The target is a bacterial cupin.

Target sequence: MFTKSNFRSYKSLLPGVKMRPLAFEEQSIMCEFELQKGSELPPHSHPYEQTGYLLSGRLNFRIDNEWVIAEPGDSWCIPSTIEHQVEVLEDAKVLEVFTPIRPDYLPDEKER

Starting nanobody, numbered sequentially along the chain: EVQLVESGGGLVQPGGSLRLSCAASGFTFTSGSVIGWVRRAPGKGEELVARLIVSTGKTYYADSVKGRFTISADISKNTAYLQMNSLRVEDTAVYYCARSVYDRRLYPWEIIWGQGTLVTVSS

All structures and effects described here are predictions from a structural model, plausible but not verified by experiment.

## Design 1: I111→N

The binder's I111, in CDR3, rests against target residues S12, L13, L14 and P15. With I111→N, predicted binding is greatly reduced. The model cannot place this binder with confidence, so no new contacts can be described. A polar amide is probably a poor match for this largely hydrophobic patch.

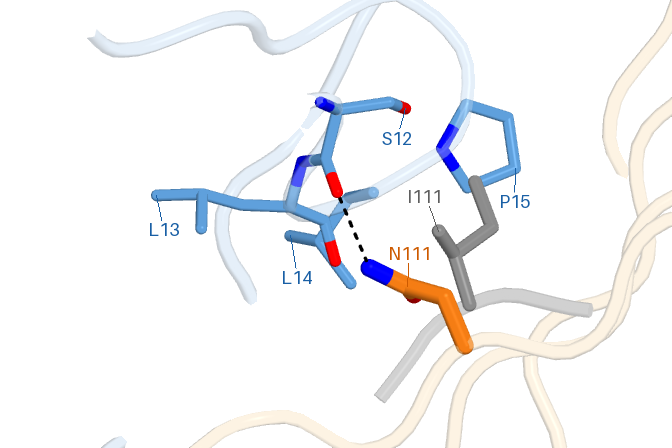
I111→N beside target S12, L13, L14 and P15, with the old side chain in gray, the new one in orange and target residues in blue. In every panel, a dashed line is a polar contact in that particular model; the text counts only contacts that most of the models share.

## Design 2: I53→L and V101→T

In CDR2, I53 lies against target E40, while V101 in CDR3 has no lasting target contact. Together, I53→L and V101→T improve predicted binding, and this design becomes the current lead. L53 only grazes target E40 and P42, T101 makes no steady contact, and binder Y107 loses its packing on target H46. These contacts do not explain the gain, and neither substitution can be credited alone.

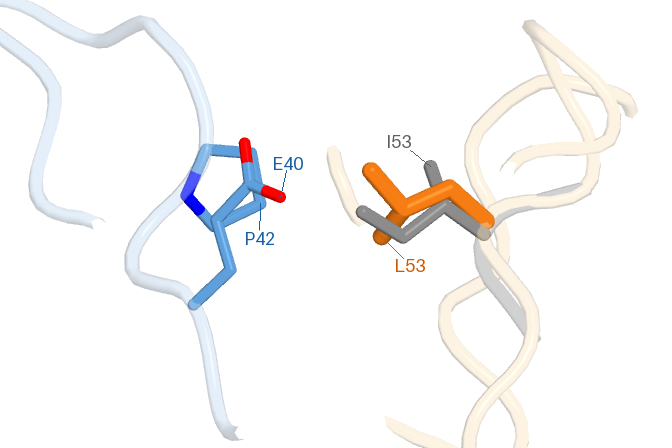
I53→L near target E40 and P42.

## Design 3: V34→L and S100→N

V34 in CDR1 touches target L14 and P15. S100 in CDR3 also touches L14 and hydrogen-bonds to the backbone of target L13. The modelled interaction gets much weaker with V34→L and S100→N, and no reliable binding arrangement emerges. Two larger side chains may crowd the same patch.

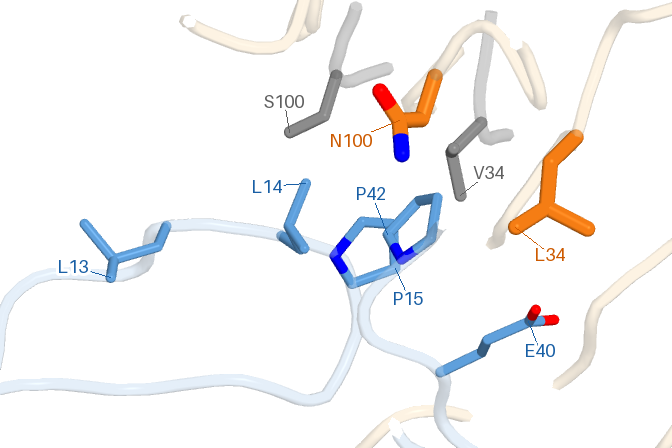
S100→N and V34→L with target L13, L14, P15, E40 and P42.

## Design 4: I35→W and R51→N

I35→W enlarges a CDR1 residue that just brushes target P15. R51→N replaces a CDR2 arginine that forms a salt bridge with target E40 and a hydrogen bond to the target's G38 backbone. The pair is predicted to diminish binding. W35 still hardly reaches P15, and N51 keeps the hydrogen bond but not the salt bridge. Binder K58 also loses its bridge to E40, and binder S100 loses its contacts. Lost charge pairing is a likely contributor, although the bulky tryptophan may also matter.

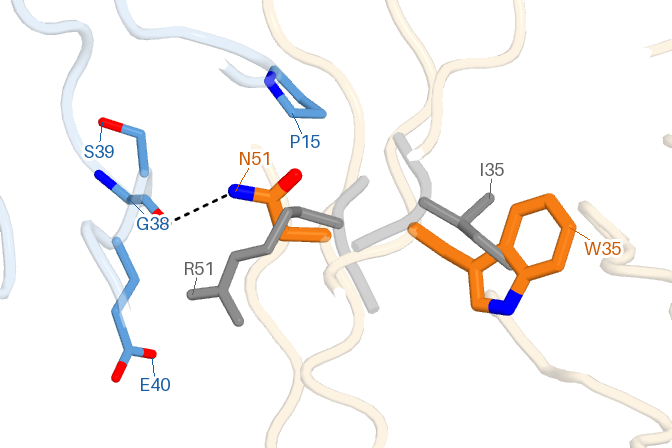
R51→N and I35→W with target P15, G38, S39 and E40.

## Design 5: R51→Q and K58→R

Both substitutions fall in CDR2, where R51 engages target G38 and E40, and K58 forms salt bridges with target E40 and E87. Predicted binding is reduced by R51→Q with K58→R. R58 retains both bridges, whereas Q51 hydrogen-bonds to the backbone of target P15 and E40. Neutral hydrogen bonds may not make up for the lost charge, but the two effects are not separated.

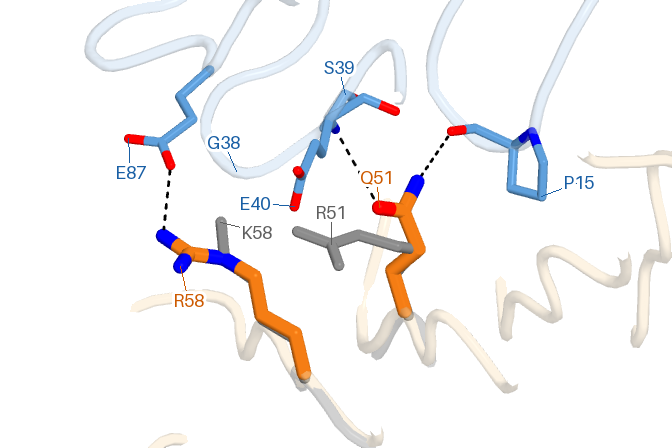
R51→Q and K58→R near target P15, G38, E40 and E87.

## Design 6: S100→L and Y102→R

In CDR3, S100 contacts target L13 and L14, while Y102 lies on target P42 and P43 and hydrogen-bonds to the P43 backbone. After S100→L and Y102→R, the modelled interaction gets weaker. L100 touches L14 and P42 without the hydrogen bond to L13, and R102 scarcely reaches P42. The binder shifts, losing the salt bridges from its E46 to target K18 and its K58 to target E40. Either substitution could be unsettling the fit of CDR3.

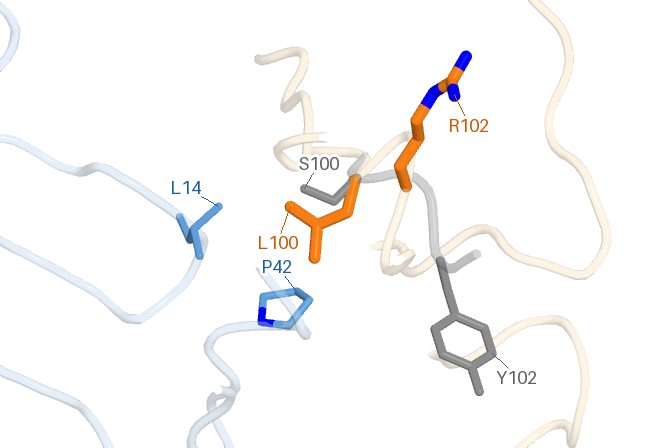
S100→L and Y102→R near target L14 and P42, with the old binder overlaid on the new pose.

## Design 7: K58→I

K58→I puts a hydrophobic side chain in place of the binder lysine that pairs with target E40 and E87. This is predicted to diminish binding. I58 has no stable target contact. Elsewhere, binder Y107 regains target H46, and binder Y102 loses its hydrogen bond to target P43. The two glutamates appear to favor a positive partner at position 58.

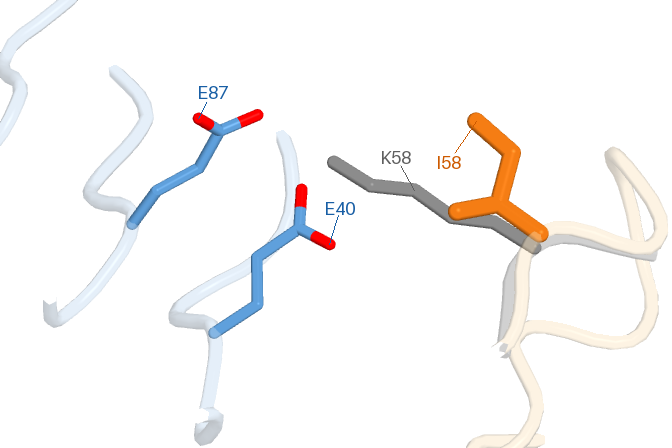
K58→I beside target E40 and E87.

## Design 8: S33→D

S33 in CDR1 makes no steady contact with the target. With S33→D the modelled interaction gets stronger, and the substitution joins the current lead. D33 has no steady contact either, but binder V34 gains target P42. Binder Y102 trades target P42 and P43 for packing on H44 and a hydrogen bond to the S45 backbone. The benefit is probably indirect, through repositioning of the loops.

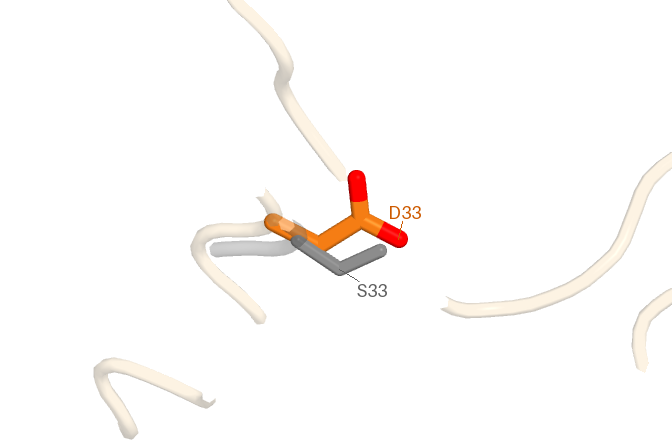
S33→D, with no target residue close enough to be drawn.

## Design 9: R51→K and K58→A

Binder R51 and K58 share target E40, and also reach target G38 and E87, respectively. Combining R51→K with K58→A sharply reduces predicted binding. K51 preserves the arginine's interactions, but A58 loses both salt bridges, and binder V34 comes away from target L14, P15 and P42. The missing charge likely contributes, as in design 7, and the lost packing may deepen the drop.

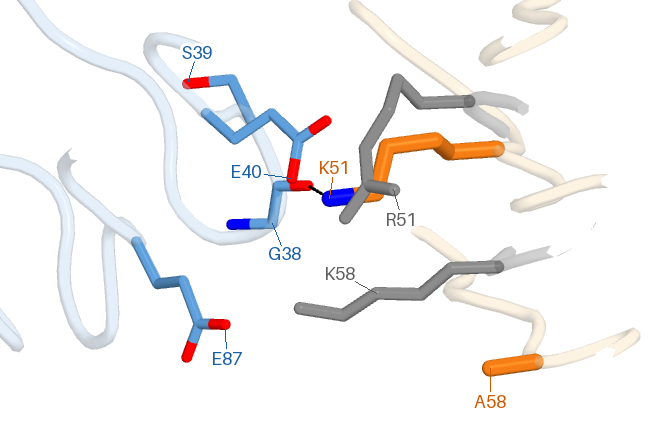
R51→K and K58→A with target G38, S39, E40 and E87.

## Design 10: S100→A

S100→A removes the hydroxyl from the binder serine that hydrogen-bonds to target L13 and touches L14. The modelled interaction becomes far weaker. A100 keeps the L14 contact but loses the hydrogen bond. Binder V34 also loses target L14 and P42, and binder R51 loses its bridge to target E40. The hydroxyl seems to help align the surrounding interface.

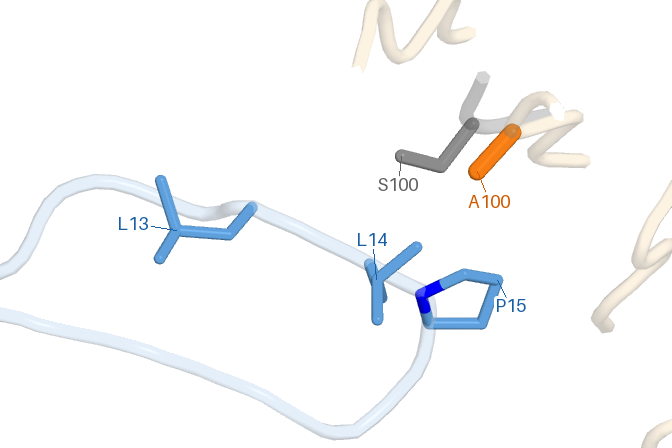
S100→A beside target L13, L14 and P15.

## Design 11: P108→Q

P108 in CDR3 sits against target D104. P108→Q is predicted to boost binding substantially and is carried into the current lead. Q108 touches the same residue, while the salt bridge between binder E46 and target K18 disappears, so the contacts do not account for the gain. Removing proline's backbone constraint may let CDR3 settle more favorably.

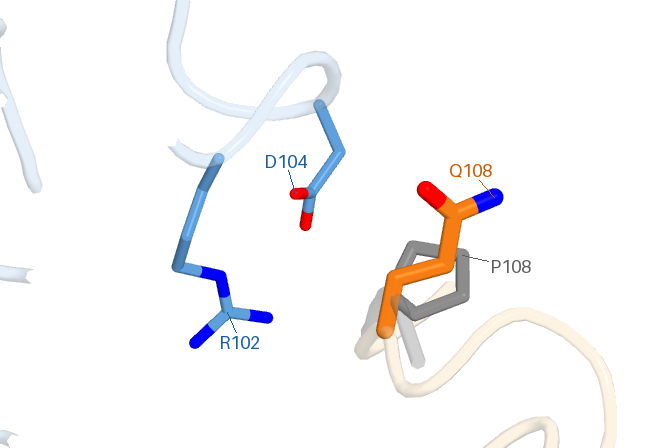
P108→Q near target R102 and D104.

## Design 12: S100→Y

S100→Y places an aromatic ring where the binder's serine meets target L13 and L14. Predicted binding is greatly reduced. Y100 reaches target L14, P15 and P42 and hydrogen-bonds to the backbone of E40 instead of L13. However, binder V34 loses L14 and P15, and binder L48 loses its packing on target Q36. The ring probably gains its contacts by displacing its neighbors.

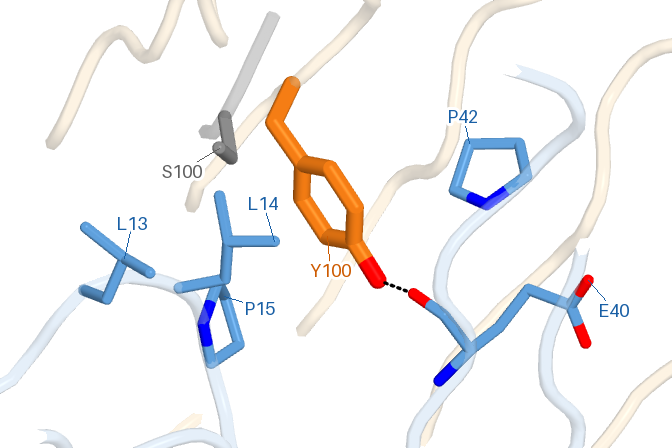
S100→Y among target L13, L14, P15, E40 and P42.

## Design 13: W109→M

W109 in CDR3 spans target L13, L14, P42 and H44. W109→M weakens the modelled interaction. Methionine touches the same residues, but its slim, flexible side chain likely fills the space less well than the broad, rigid indole.

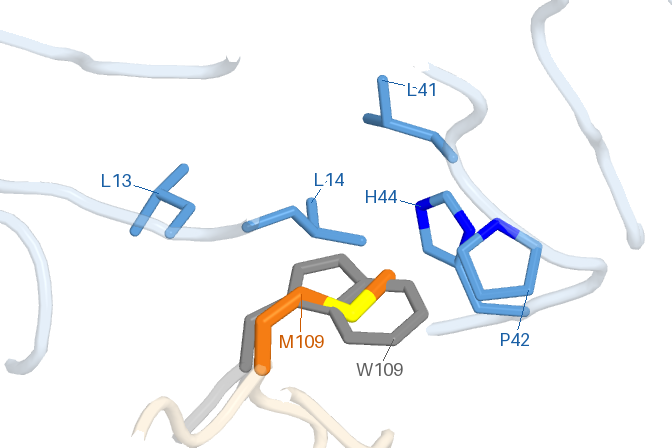
W109→M with target L13, L14, L41, P42 and H44.

## Design 14: A98→F

A98, at the start of CDR3, is only in marginal contact with target P15. A98→F is predicted to diminish binding severely. F98 now presses against P15, but binder V34 and L48 both lose that residue, and V34 loses target L14 too. Despite new contacts elsewhere with target E40 and S45, the added bulk appears to disrupt an already well-filled patch.

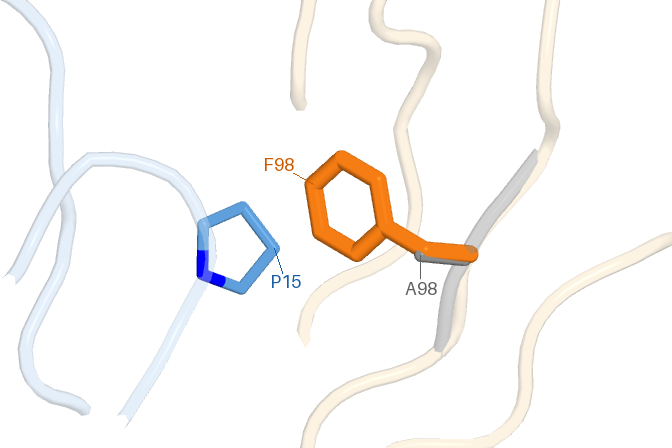
A98→F beside target P15, with the old binder overlaid on the new pose.

## Design 15: S100→F and Y107→K

Binder S100 contacts target L13 and L14. Further along CDR3, Y107 rests on target H46 and P47, with a backbone hydrogen bond to target R102. S100→F and Y107→K leave the modelled interaction much weaker. F100 covers target L14, P15 and P42 without bonding to L13, and K107 keeps only P47. Binder V34 and L48 again lose P15. This suggests crowding like that in design 12, though losing the aromatic ring at 107 may add to the cost.

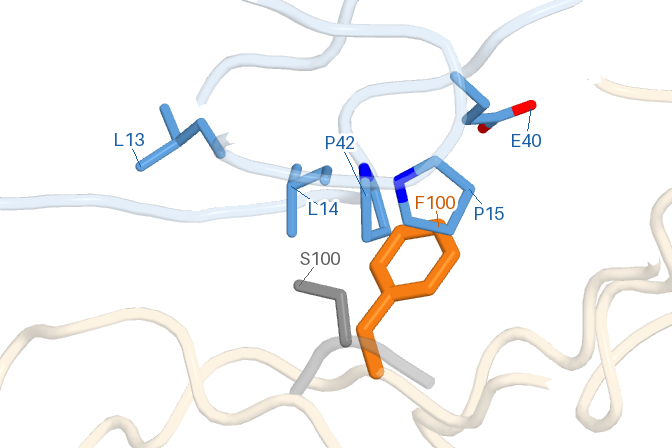
S100→F among target L13, L14, P15, E40 and P42.

## Design 16: Q108→L

Q108→L makes the binder residue next to target D104 hydrophobic. Predicted binding is essentially unchanged, and the current lead keeps glutamine. L108 also lies against D104, which suggests that the gain in design 11 owes more to removing proline than to adding an amide.

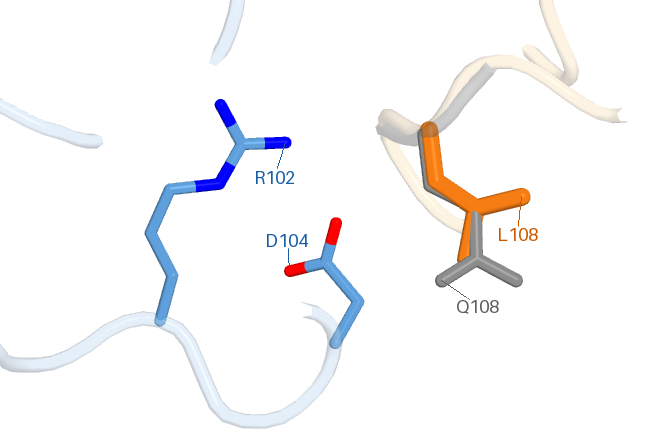
Q108→L near target R102 and D104.

## Design 17: V54→A and Q108→P

V54→A trims a CDR2 residue with no steady target contact, and Q108→P restores proline beside target D104. Together they strongly reduce predicted binding. P108 only skims D104. Binder Y102 returns from target H44 to P42 and P43, while binder V34 and L53 lose target P42 and E40, respectively. Given design 11, proline is the likely main cause, and the effect of V54→A remains unknown.

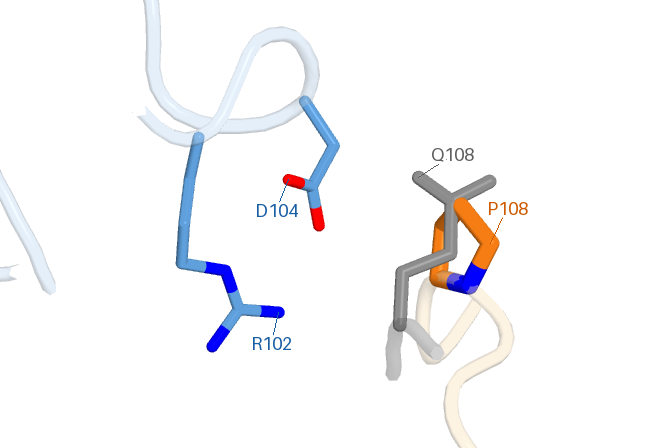
Q108→P near target R102 and D104.

## The final design and what the target favors

Design 11 is the best overall. It carries S33→D, I53→L, V101→T and P108→Q, and its predicted binding is greatly improved over the start.

Final sequence: EVQLVESGGGLVQPGGSLRLSCAASGFTFTSGDVIGWVRRAPGKGEELVARLLVSTGKTYYADSVKGRFTISADISKNTAYLQMNSLRVEDTAVYYCARSTYDRRLYQWEIIWGQGTLVTVSS

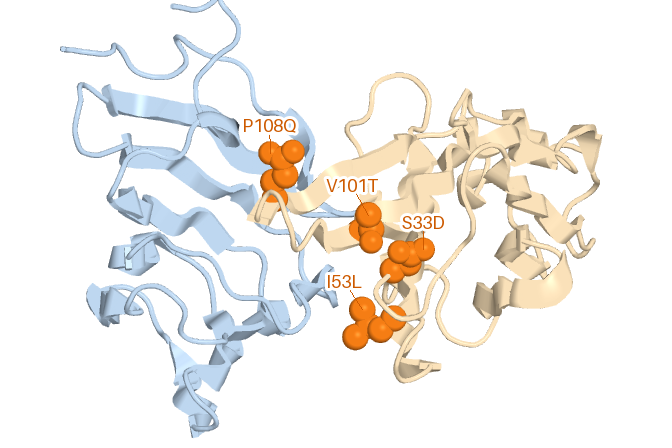
The final complex, with the target in pale blue, the binder in pale orange and side chains that differ from the start as orange spheres.

The predictions favor close hydrophobic coverage of the target's S12–P15 stretch and P42, supplied by binder V34, L48, W109 and I111. Position 109 does better with a large aromatic than with methionine, and 111 with a nonpolar side chain than with an amide. At binder position 100, serine is preferred to every alternative tried, probably because it bonds to the target's L13 backbone while taking little room.

Positive side chains at binder positions 51 and 58 are favored opposite the target's acidic E40 and E87. Binder Y60 and D63 engage target K37, and binder Y102 and Y107 cover target H44–P47, although none of these is tested alone. Binder position 108 accepts glutamine or leucine, and aspartate at 33 appears to help without a steady contact of its own.

The predictions disfavor proline at 108, bulk at 98 or 100, loss of the S100 hydroxyl, and removal of the CDR2 positive charges. Around target L14 and P15, they favor preserving the existing fit over adding contacts with larger side chains.